Designing a minibinder against Elongator complex protein 5

A loop tyrosine, flanked by a glycine and a pair of aspartates, was the most distinctive residue of the site studied here. It belongs to the target, Elongator complex protein 5 from Agaricomycetes, whose sequence below may represent a single domain. All structures and outcomes described here were computed, and none came from an experiment.

Target sequence: MSSLSYLINSPNNPKAHQPLILLQSTKAQTCLPVLRSLIKPAKPPSQTLLFCFLYPPSTLTDTDFQKLDVSDNGLKIFDYTASIPGYDDQWSDHTESILSTVESAPPGTLNVIIDSLDTLASDISSTQKAYKFVRRLLTLVTARQHPSSLIAHLLPCPLLPPLTQTSLSPALLHAIAHAPALLSHIATAYMTPPPPAGPPEKFWGVFIPIAERSYESERLIFGPDGEGSSGGAWAGNGSGSGSRSGKADMREMVVEVLVRGKGDGRKRAVERTLEGWRGQCPCELEALESLKSVMLRKRVEQAAPDPTQNVSFKLSLTPSQEKSRAQVPLPYAHEGQASNTTSSSSTPATILYDPDSADDLDDDDPDEDLNI

Starting binder, 70 residues: DDREESKKLFESVSDPGLSDEEKYDKLSEFKKKYPGGSIAKRVAVFLIQDILDNRGSIPLAIAIASDFLF

Predicted complex (target, then binder):
Amino acid sequence: MSSLSYLINSPNNPKAHQPLILLQSTKAQTCLPVLRSLIKPAKPPSQTLLFCFLYPPSTLTDTDFQKLDVSDNGLKIFDYTASIPGYDDQWSDHTESILSTVESAPPGTLNVIIDSLDTLASDISSTQKAYKFVRRLLTLVTARQHPSSLIAHLLPCPLLPPLTQTSLSPALLHAIAHAPALLSHIATAYMTPPPPAGPPEKFWGVFIPIAERSYESERLIFGPDGEGSSGGAWAGNGSGSGSRSGKADMREMVVEVLVRGKGDGRKRAVERTLEGWRGQCPCELEALESLKSVMLRKRVEQAAPDPTQNVSFKLSLTPSQEKSRAQVPLPYAHEGQASNTTSSSSTPATILYDPDSADDLDDDDPDEDLNI
Amino acid sequence: DDREESKKLFESVSDPGLSDEEKYDKLSEFKKKYPGGSIAKRVAVFLIQDILDNRGSIPLAIAIASDFLF
Repeated sequence: MSSLSYLINSPNNPKAHQPLILLQSTKAQTCLPVLRSLIKPAKPPSQTLLFCFLYPPSTLTDTDFQKLDVSDNGLKIFDYTASIPGYDDQWSDHTESILSTVESAPPGTLNVIIDSLDTLASDISSTQKAYKFVRRLLTLVTARQHPSSLIAHLLPCPLLPPLTQTSLSPALLHAIAHAPALLSHIATAYMTPPPPAGPPEKFWGVFIPIAERSYESERLIFGPDGEGSSGGAWAGNGSGSGSRSGKADMREMVVEVLVRGKGDGRKRAVERTLEGWRGQCPCELEALESLKSVMLRKRVEQAAPDPTQNVSFKLSLTPSQEKSRAQVPLPYAHEGQASNTTSSSSTPATILYDPDSADDLDDDDPDEDLNI
Repeated sequence: DDREESKKLFESVSDPGLSDEEKYDKLSEFKKKYPGGSIAKRVAVFLIQDILDNRGSIPLAIAIASDFLF
């Protein structure tokens, strides 16, 4: 049972409940399909609150917004997309209003959803103030008697590393959207197919450094050779000219899911997996049309070379760079501690979530947040 | 007033009845009328994300990024 399937279909299970859910888009792939799947009316007396700062609510739900403004259906929508500092002379910081709304919400499960936390952080013009807001908001959410969640969608920004710290939330689900072309590239150019088709330790050692170099994903999608534009686009991208209504619903993406919590995981351990997404639903990576050829077990047997042989390509990483970034402790999932086989002792789990010292997947600073 | 024009721009780029090219044209007109503003950049990010999410013209997303984000 995948983490995304569990998140969508069983959000209120106390054993698997995640109080903080971060949905991260990248420049090459949006996580909005996952966000949309979570925006739904709660069963009374529970409520869902949606705060929109960038994406008009009509783009996040296919329901009639006029009907959804009635809180009897368990979904309340607060549209702040027109409230922009510098262009609205009467702009005011909405954070205290949001906190008051959450604090006064009726008893029951409360799901608080923010469409673009990076936009809110930019509007406040202070990462520290935005972090304090999130901490206060999460405190209100976790203080409720029924399992409640804060769900935030964002692009990479300076606020993201602090949000992943255990001091903010010991339990976390962090979903990161990736283009399938990234996995195809790694499988073919580095001879390193994703699990289960290839060894997990080798795969993660190649994937993490390349994914942190966001220009590689952008080059694969947006560059002159953009394979998504003509080669394999039918499996999840518009094919370029035929952006026809409705049929693009079989669009594909890969979701990197990082789970930290008390469930089956160790206290400091992070379970990292890749899951498929097709249309409106999570799926296995093997079910993605764009990845079928690289997921065949025969290709793994034909791909004898190790990732280190692929280092000589122009996408290669220096050994020290790979080491410092690829030391993510994998596999924490159900394999136990695959290993510290590499030697240097502990792969500190905190490096991946240390917001103040590591160049995590946020090398691509928040200047991409449209904050000018 | 800039506020009304900004609201109209967001409404236009979220309108499913407009093509991505029409939305890009409206965004470009807004930038010419209000140069140096941050709203055009914000709307450009929204439009790029929407194209990546549903509509699929990668060359158009590249053009928008080139015009507004670089």

The starting binder could not be placed on the target with confidence. Each round made one or more substitutions in the binder and compared the result with the current lead, the best design up to that point.

Round 1. R42E+Q49M+D53E changed three positions in the binder's third helix, none of which had known partners in the unplaced starting design. The set was predicted to be harmful. The variant had no reliable binding mode either, so contacts could not explain the decline, and the starting design remained the current lead.

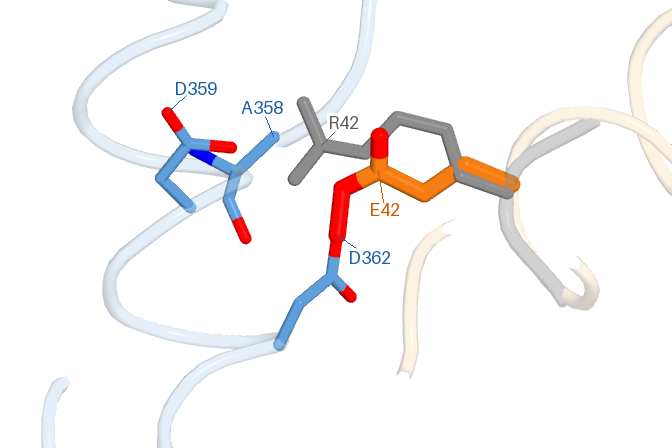
R42E is shown near target A358, D359 and D362 with the two binders superimposed, the old side chain in gray, the new one in orange and target residues in blue. These views use one predicted model apiece and draw its polar contacts as dashes; the description keeps to bonds found in a majority of the models.

Round 2. I58L+P59E altered neighboring residues in the fourth helix, again with no dependable contacts to start from. This pair was predicted to stabilize the complex, and it became the current lead. A binding mode emerged in which L58 rested against target G228 and W234, while E59 found no consistent partner. Leucine may have fitted beside the tryptophan ring better than isoleucine, or removing proline may have changed the start of the helix. The two effects were not separated.

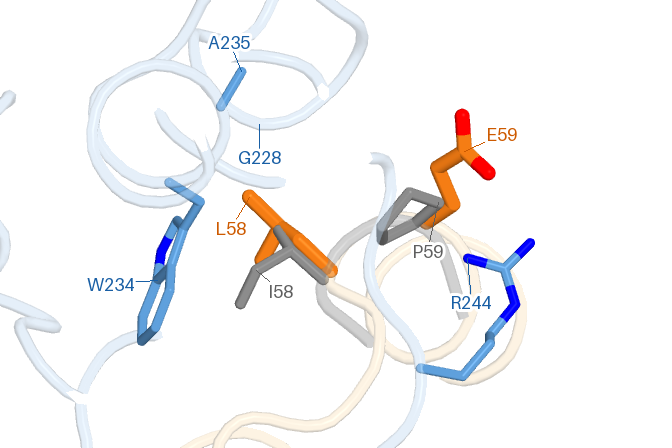
I58L+P59E is shown with target G228, W234, A235 and R244, the two binders superimposed.

Round 3. In R3L+K41L+L58K, the outgoing R3 had lain against target Y87 and L58 against target G228 and W234, while K41 had no regular partner. The combination was predicted to destabilize the complex and was dropped. The binder could no longer be placed reliably. A charged lysine plausibly suited the tryptophan patch less well than leucine, though losing the long R3 side chain beside Y87 could also have mattered.

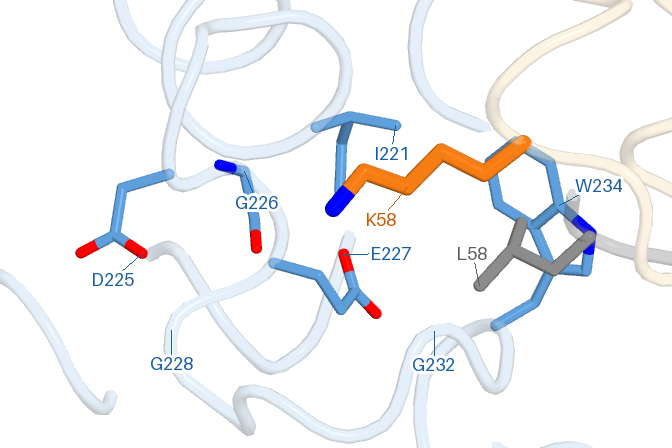
L58K is shown among target I221, E227, G228 and W234.

Round 4. N54M replaced an asparagine in the binder's third helix that only grazed target R36 and R251. The substitution was predicted to be harmless but no improvement, so the current lead stood. The binder shifted, and M54 settled against target R244. Binder Q49 traded its packing on target T30 for L155, binder R55 reached target W234, and binder L52 lost a backbone hydrogen bond to target R251. These gains and losses apparently canceled.

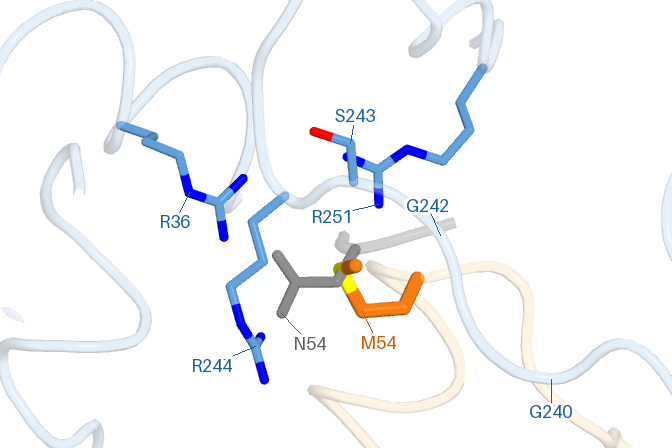
N54M is shown with target R36, R244 and R251.

Round 5. R42Y+E59H+L69Y removed an arginine that packed against target L54 and formed a salt bridge with target D123. Neither E59 nor L69 had held a stable contact. The predicted effect was very harmful, and the variant was discarded. No trustworthy placement remained. Tyrosine cannot supply the positive charge that paired with D123, which made R42Y the likeliest cause, although it was not tested alone.

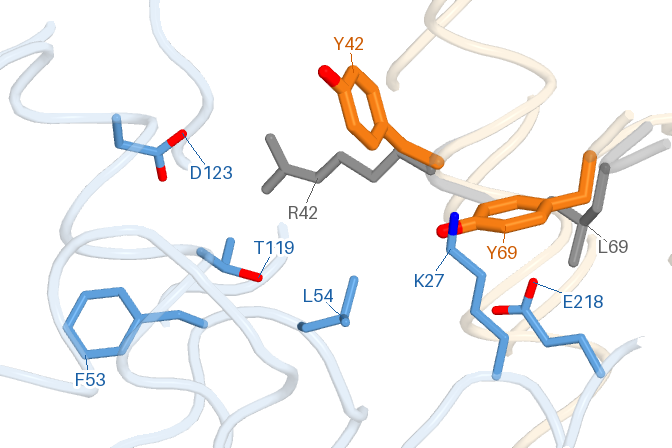
R42Y and L69Y are shown with target K27, L54, D123 and E218, the two binders superimposed.

Round 6. F10I+F46L+L58V made three hydrophobic side chains smaller. F10 had touched target I84, F46 had spread across target L54, Y55, P56 and T59, and L58 had met target G228 and W234. Together the substitutions were predicted to destabilize the complex, and none was kept. The binding mode became uncertain. Smaller side chains probably left gaps, particularly where the broad ring of F46 had been, so being hydrophobic may not have been enough.

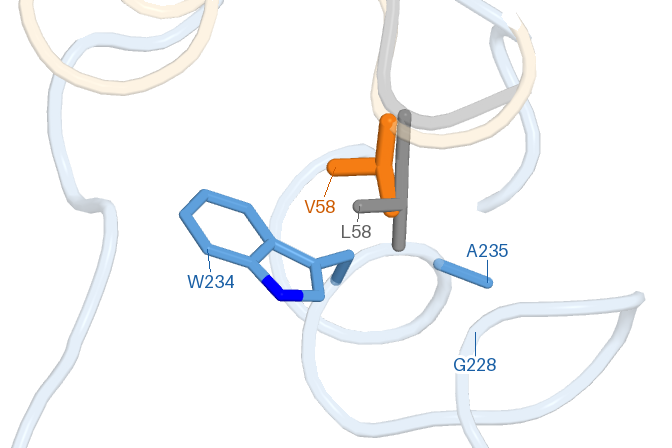
L58V is shown beside target G228, W234 and A235, the two binders superimposed.

Round 7. E21K+R42I reversed the charge of E21, a second-helix residue without a lasting target contact, and replaced the arginine that met target L54 and D123. This pair was predicted to destabilize the complex severely and was set aside. The variant had no dependable position on the target. Isoleucine could offer nonpolar surface to L54 but no charge to D123. Glutamate, tyrosine and isoleucine at position 42 had now all appeared in poorer designs, which suggested a need for positive charge, though each came with other substitutions.

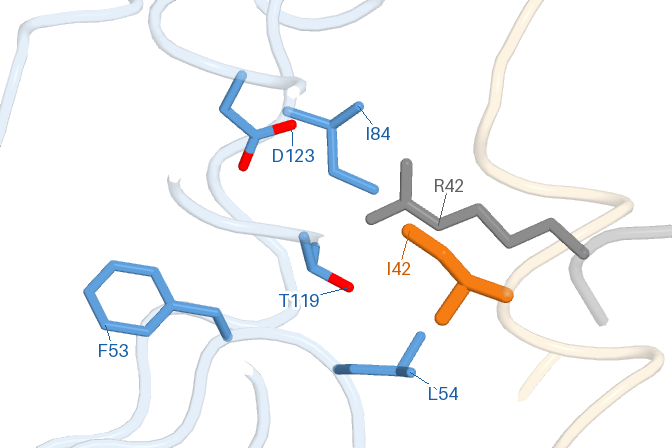
R42I is shown with target F53, L54, I84, T119 and D123.

Round 8. Of the residues replaced in E21M+L52K+S57N, only L52 had engaged the target consistently, lying against T30 and W234 and making a backbone hydrogen bond with R251. The set was predicted to be harmful, leaving the current lead unchanged. Confidence in the placement was lost. L52K was the natural suspect, since it put a positive charge into a packed position near the target's arginine, but the other substitutions could not be excluded.

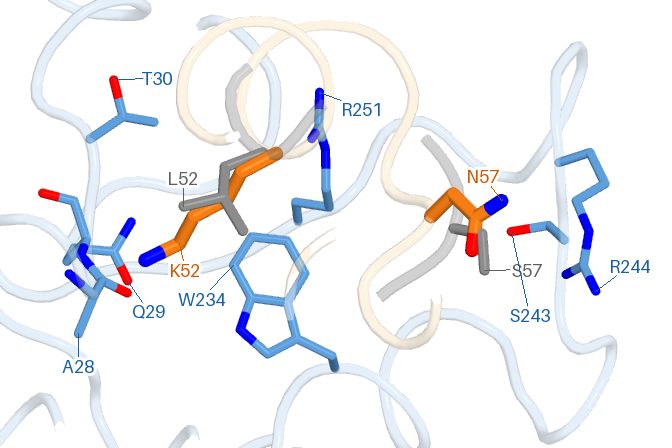
L52K and S57N are shown with target T30, W234, R244 and R251, the two binders superimposed.

Round 9. D50Q took the charge off a third-helix residue that had no persistent partner. It was predicted to be harmless, with no real gain, and was not adopted. Q50 merely brushed target T59. The position seemed to lie at the rim of the interface, where either polar side chain would serve.

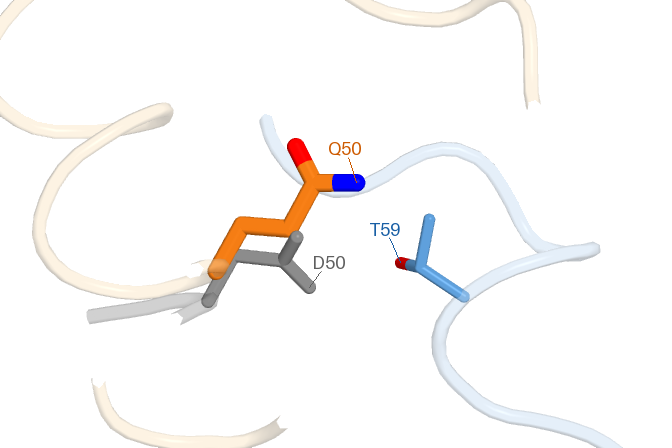
D50Q is shown next to target T59.

Round 10. L58M+L69I exchanged the leucine on target G228 and W234, along with a leucine near the binder's C-terminus that lacked a firm contact. The modelled complex was neither stabilized nor destabilized, and the current lead was retained. M58 still lay against W234, and I69 just reached target K27. Binder L52 lost its backbone hydrogen bond to target R251, and binder D53 its packing on target P33. Methionine presumably stood in for leucine because it has similar bulk and is also nonpolar.

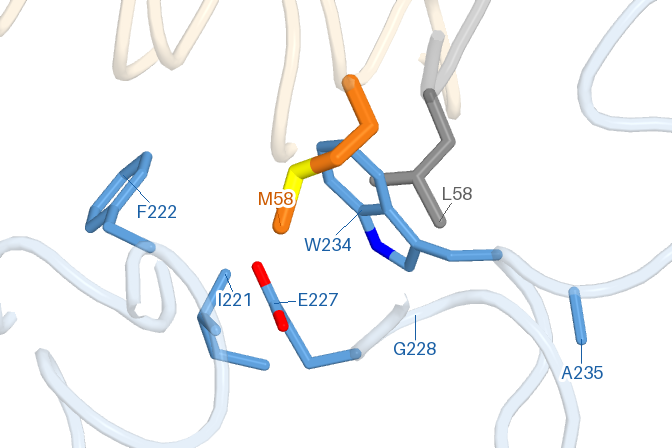
L58M is shown with target F222, G228 and W234.

Round 11. D2E+I39M+R55G involved an aspartate with no regular partner, an isoleucine packed against target Y87, and a loop arginine that touched target D249 and R251, placing like charges close together. The trio was predicted to stabilize the complex greatly and became the current lead. The binder shifted, with E2 now packing against Y87 and hydrogen bonding to it. M39 touched both target I84 and Y87, making a backbone hydrogen bond with the latter, while G55 hardly contacted R251. Elsewhere, binder R42 gained a hydrogen bond to the backbone of target F53, and binder V45 and Q49 reached target L54 and L155, respectively. Binder F10 lost its packing on target I84, S14 left target P56, and Q49 lost a hydrogen bond to the backbone of target T26. Better enclosure of the tyrosine and relief of charge repulsion were both plausible reasons for the gain, but no substitution was isolated.

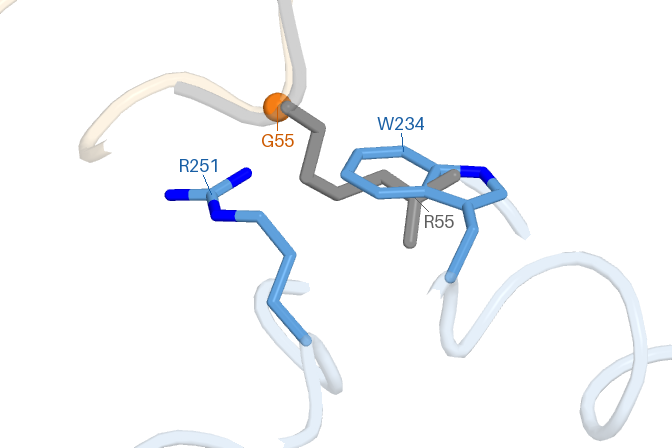
R55G is shown with target W234 and R251, the two binders superimposed.

Round 12. F10W enlarged a first-helix ring that by now only skimmed target L54. This single substitution was predicted to be helpful, and it was carried forward. The binder moved again, yet W10 made only light contact with target L54 and I84. Those contacts did not explain the improvement, although the larger ring might have altered how the binder's own helices packed.

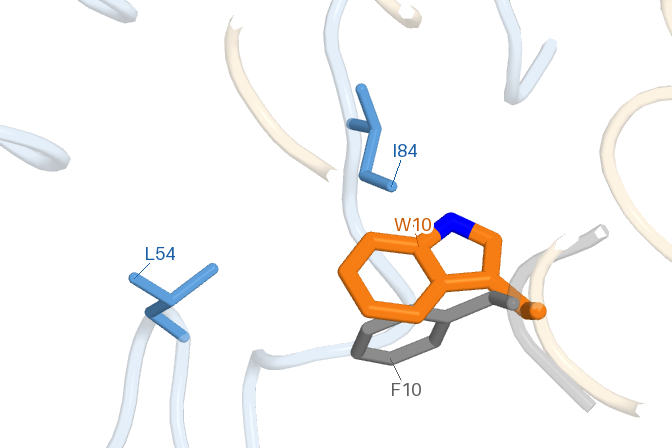
F10W is shown beside target L54 and I84.

Round 13. R3K+D53A changed two well-connected residues. R3 had packed on target Y87, hydrogen bonded to the backbone of G86 and formed a salt bridge with D89. D53 had touched target T30 and L32, with a salt bridge to R36 and a backbone hydrogen bond to R251. The pair was predicted to be harmless, without benefit, and was not kept. K3 preserved the Y87 and D89 contacts but not the G86 bond, and A53 lay against target L32 and P33. As the binder shifted, its D50 took over the salt bridge to R36, which may have compensated for the missing aspartate. Binder W10 and F46 gained packing on target L54 and T59, respectively, while binder V45 and Q49 lost some, and binder D20 lost a salt bridge to target R244.

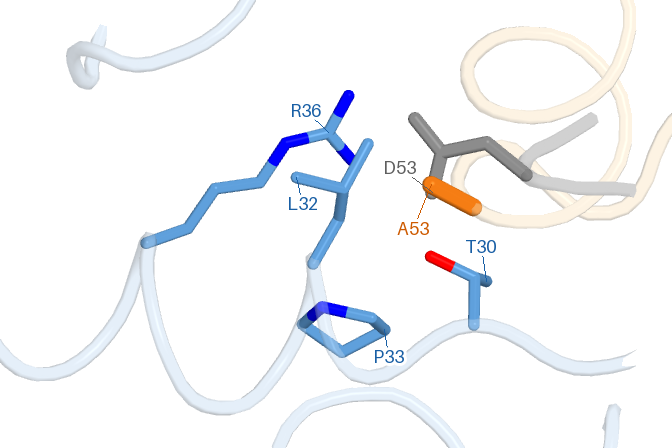
D53A is shown with target T30, L32, P33 and R36.

Round 14. R3K+S66D+F70N replaced the same arginine, in contact with target G86, Y87 and D89, along with two residues near the binder's C-terminus that had no settled partners. The combination was predicted to stabilize the complex and became the current lead. K3 again kept the Y87 packing and D89 salt bridge. D66 hydrogen bonded to target Y215, including through the backbone, and lay against target R219. N70 also hydrogen bonded to Y215 and packed against it. Because R3K added no contact, these new polar interactions were the likelier source of the gain, though they were never tested without it.

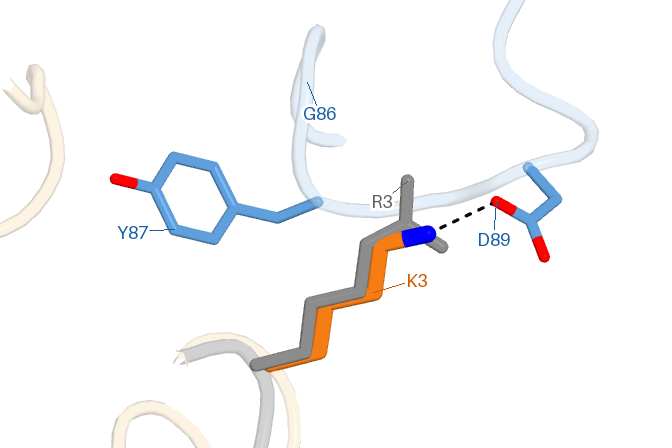
R3K is shown with target G86, Y87 and D89.

The round 14 design was the best overall, with a confidently modelled interface and predicted binding far better than that of the start. It carried D2E+R3K+F10W+I39M+R55G+I58L+P59E+S66D+F70N.

Final binder: DEKEESKKLWESVSDPGLSDEEKYDKLSEFKKKYPGGSMAKRVAVFLIQDILDNGGSLELAIAIADDFLN

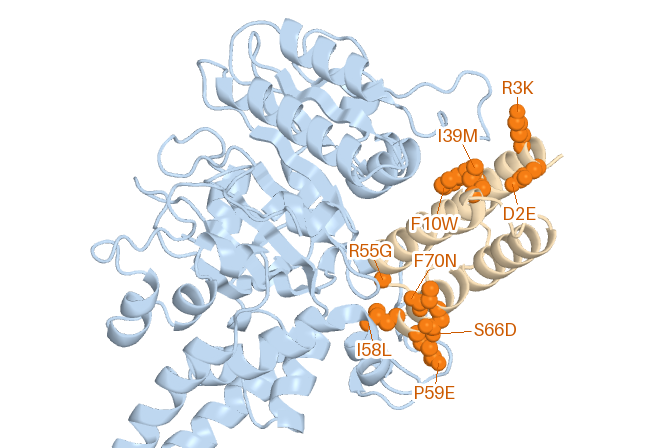
The whole final complex is shown with the target in pale blue, the binder in pale orange and the side chains that differ from the start as orange spheres.

Against this target, the predictions favored a binder that surrounded target Y87, using E2, K3, S6, S38 and M39, with a positive charge at position 3 for target D89. Along the third helix, they favored R42 opposite target D123, nonpolar V45 and aromatic F46 on the patch around target L54, Q49 hydrogen bonding to target S25, T26 and T30, and L52 against target A28, Q29 and T30. An acidic residue met target R36, either from position 53 or from position 50.

At the binder's far end, the favored arrangement had leucine at position 58, finally resting on target F222, and polar D66 and N70 at target Y215. Binder I48, I62, A65 and L69 packed around target K27. Tryptophan at position 10 was preferred to phenylalanine, for reasons the contacts left unclear. The features to avoid, all inferred from combined substitutions, were loss of the positive charge at 42, lysine at 52 or 58, smaller side chains at 10, 46 and 58, and an arginine at 55 crowding target R251.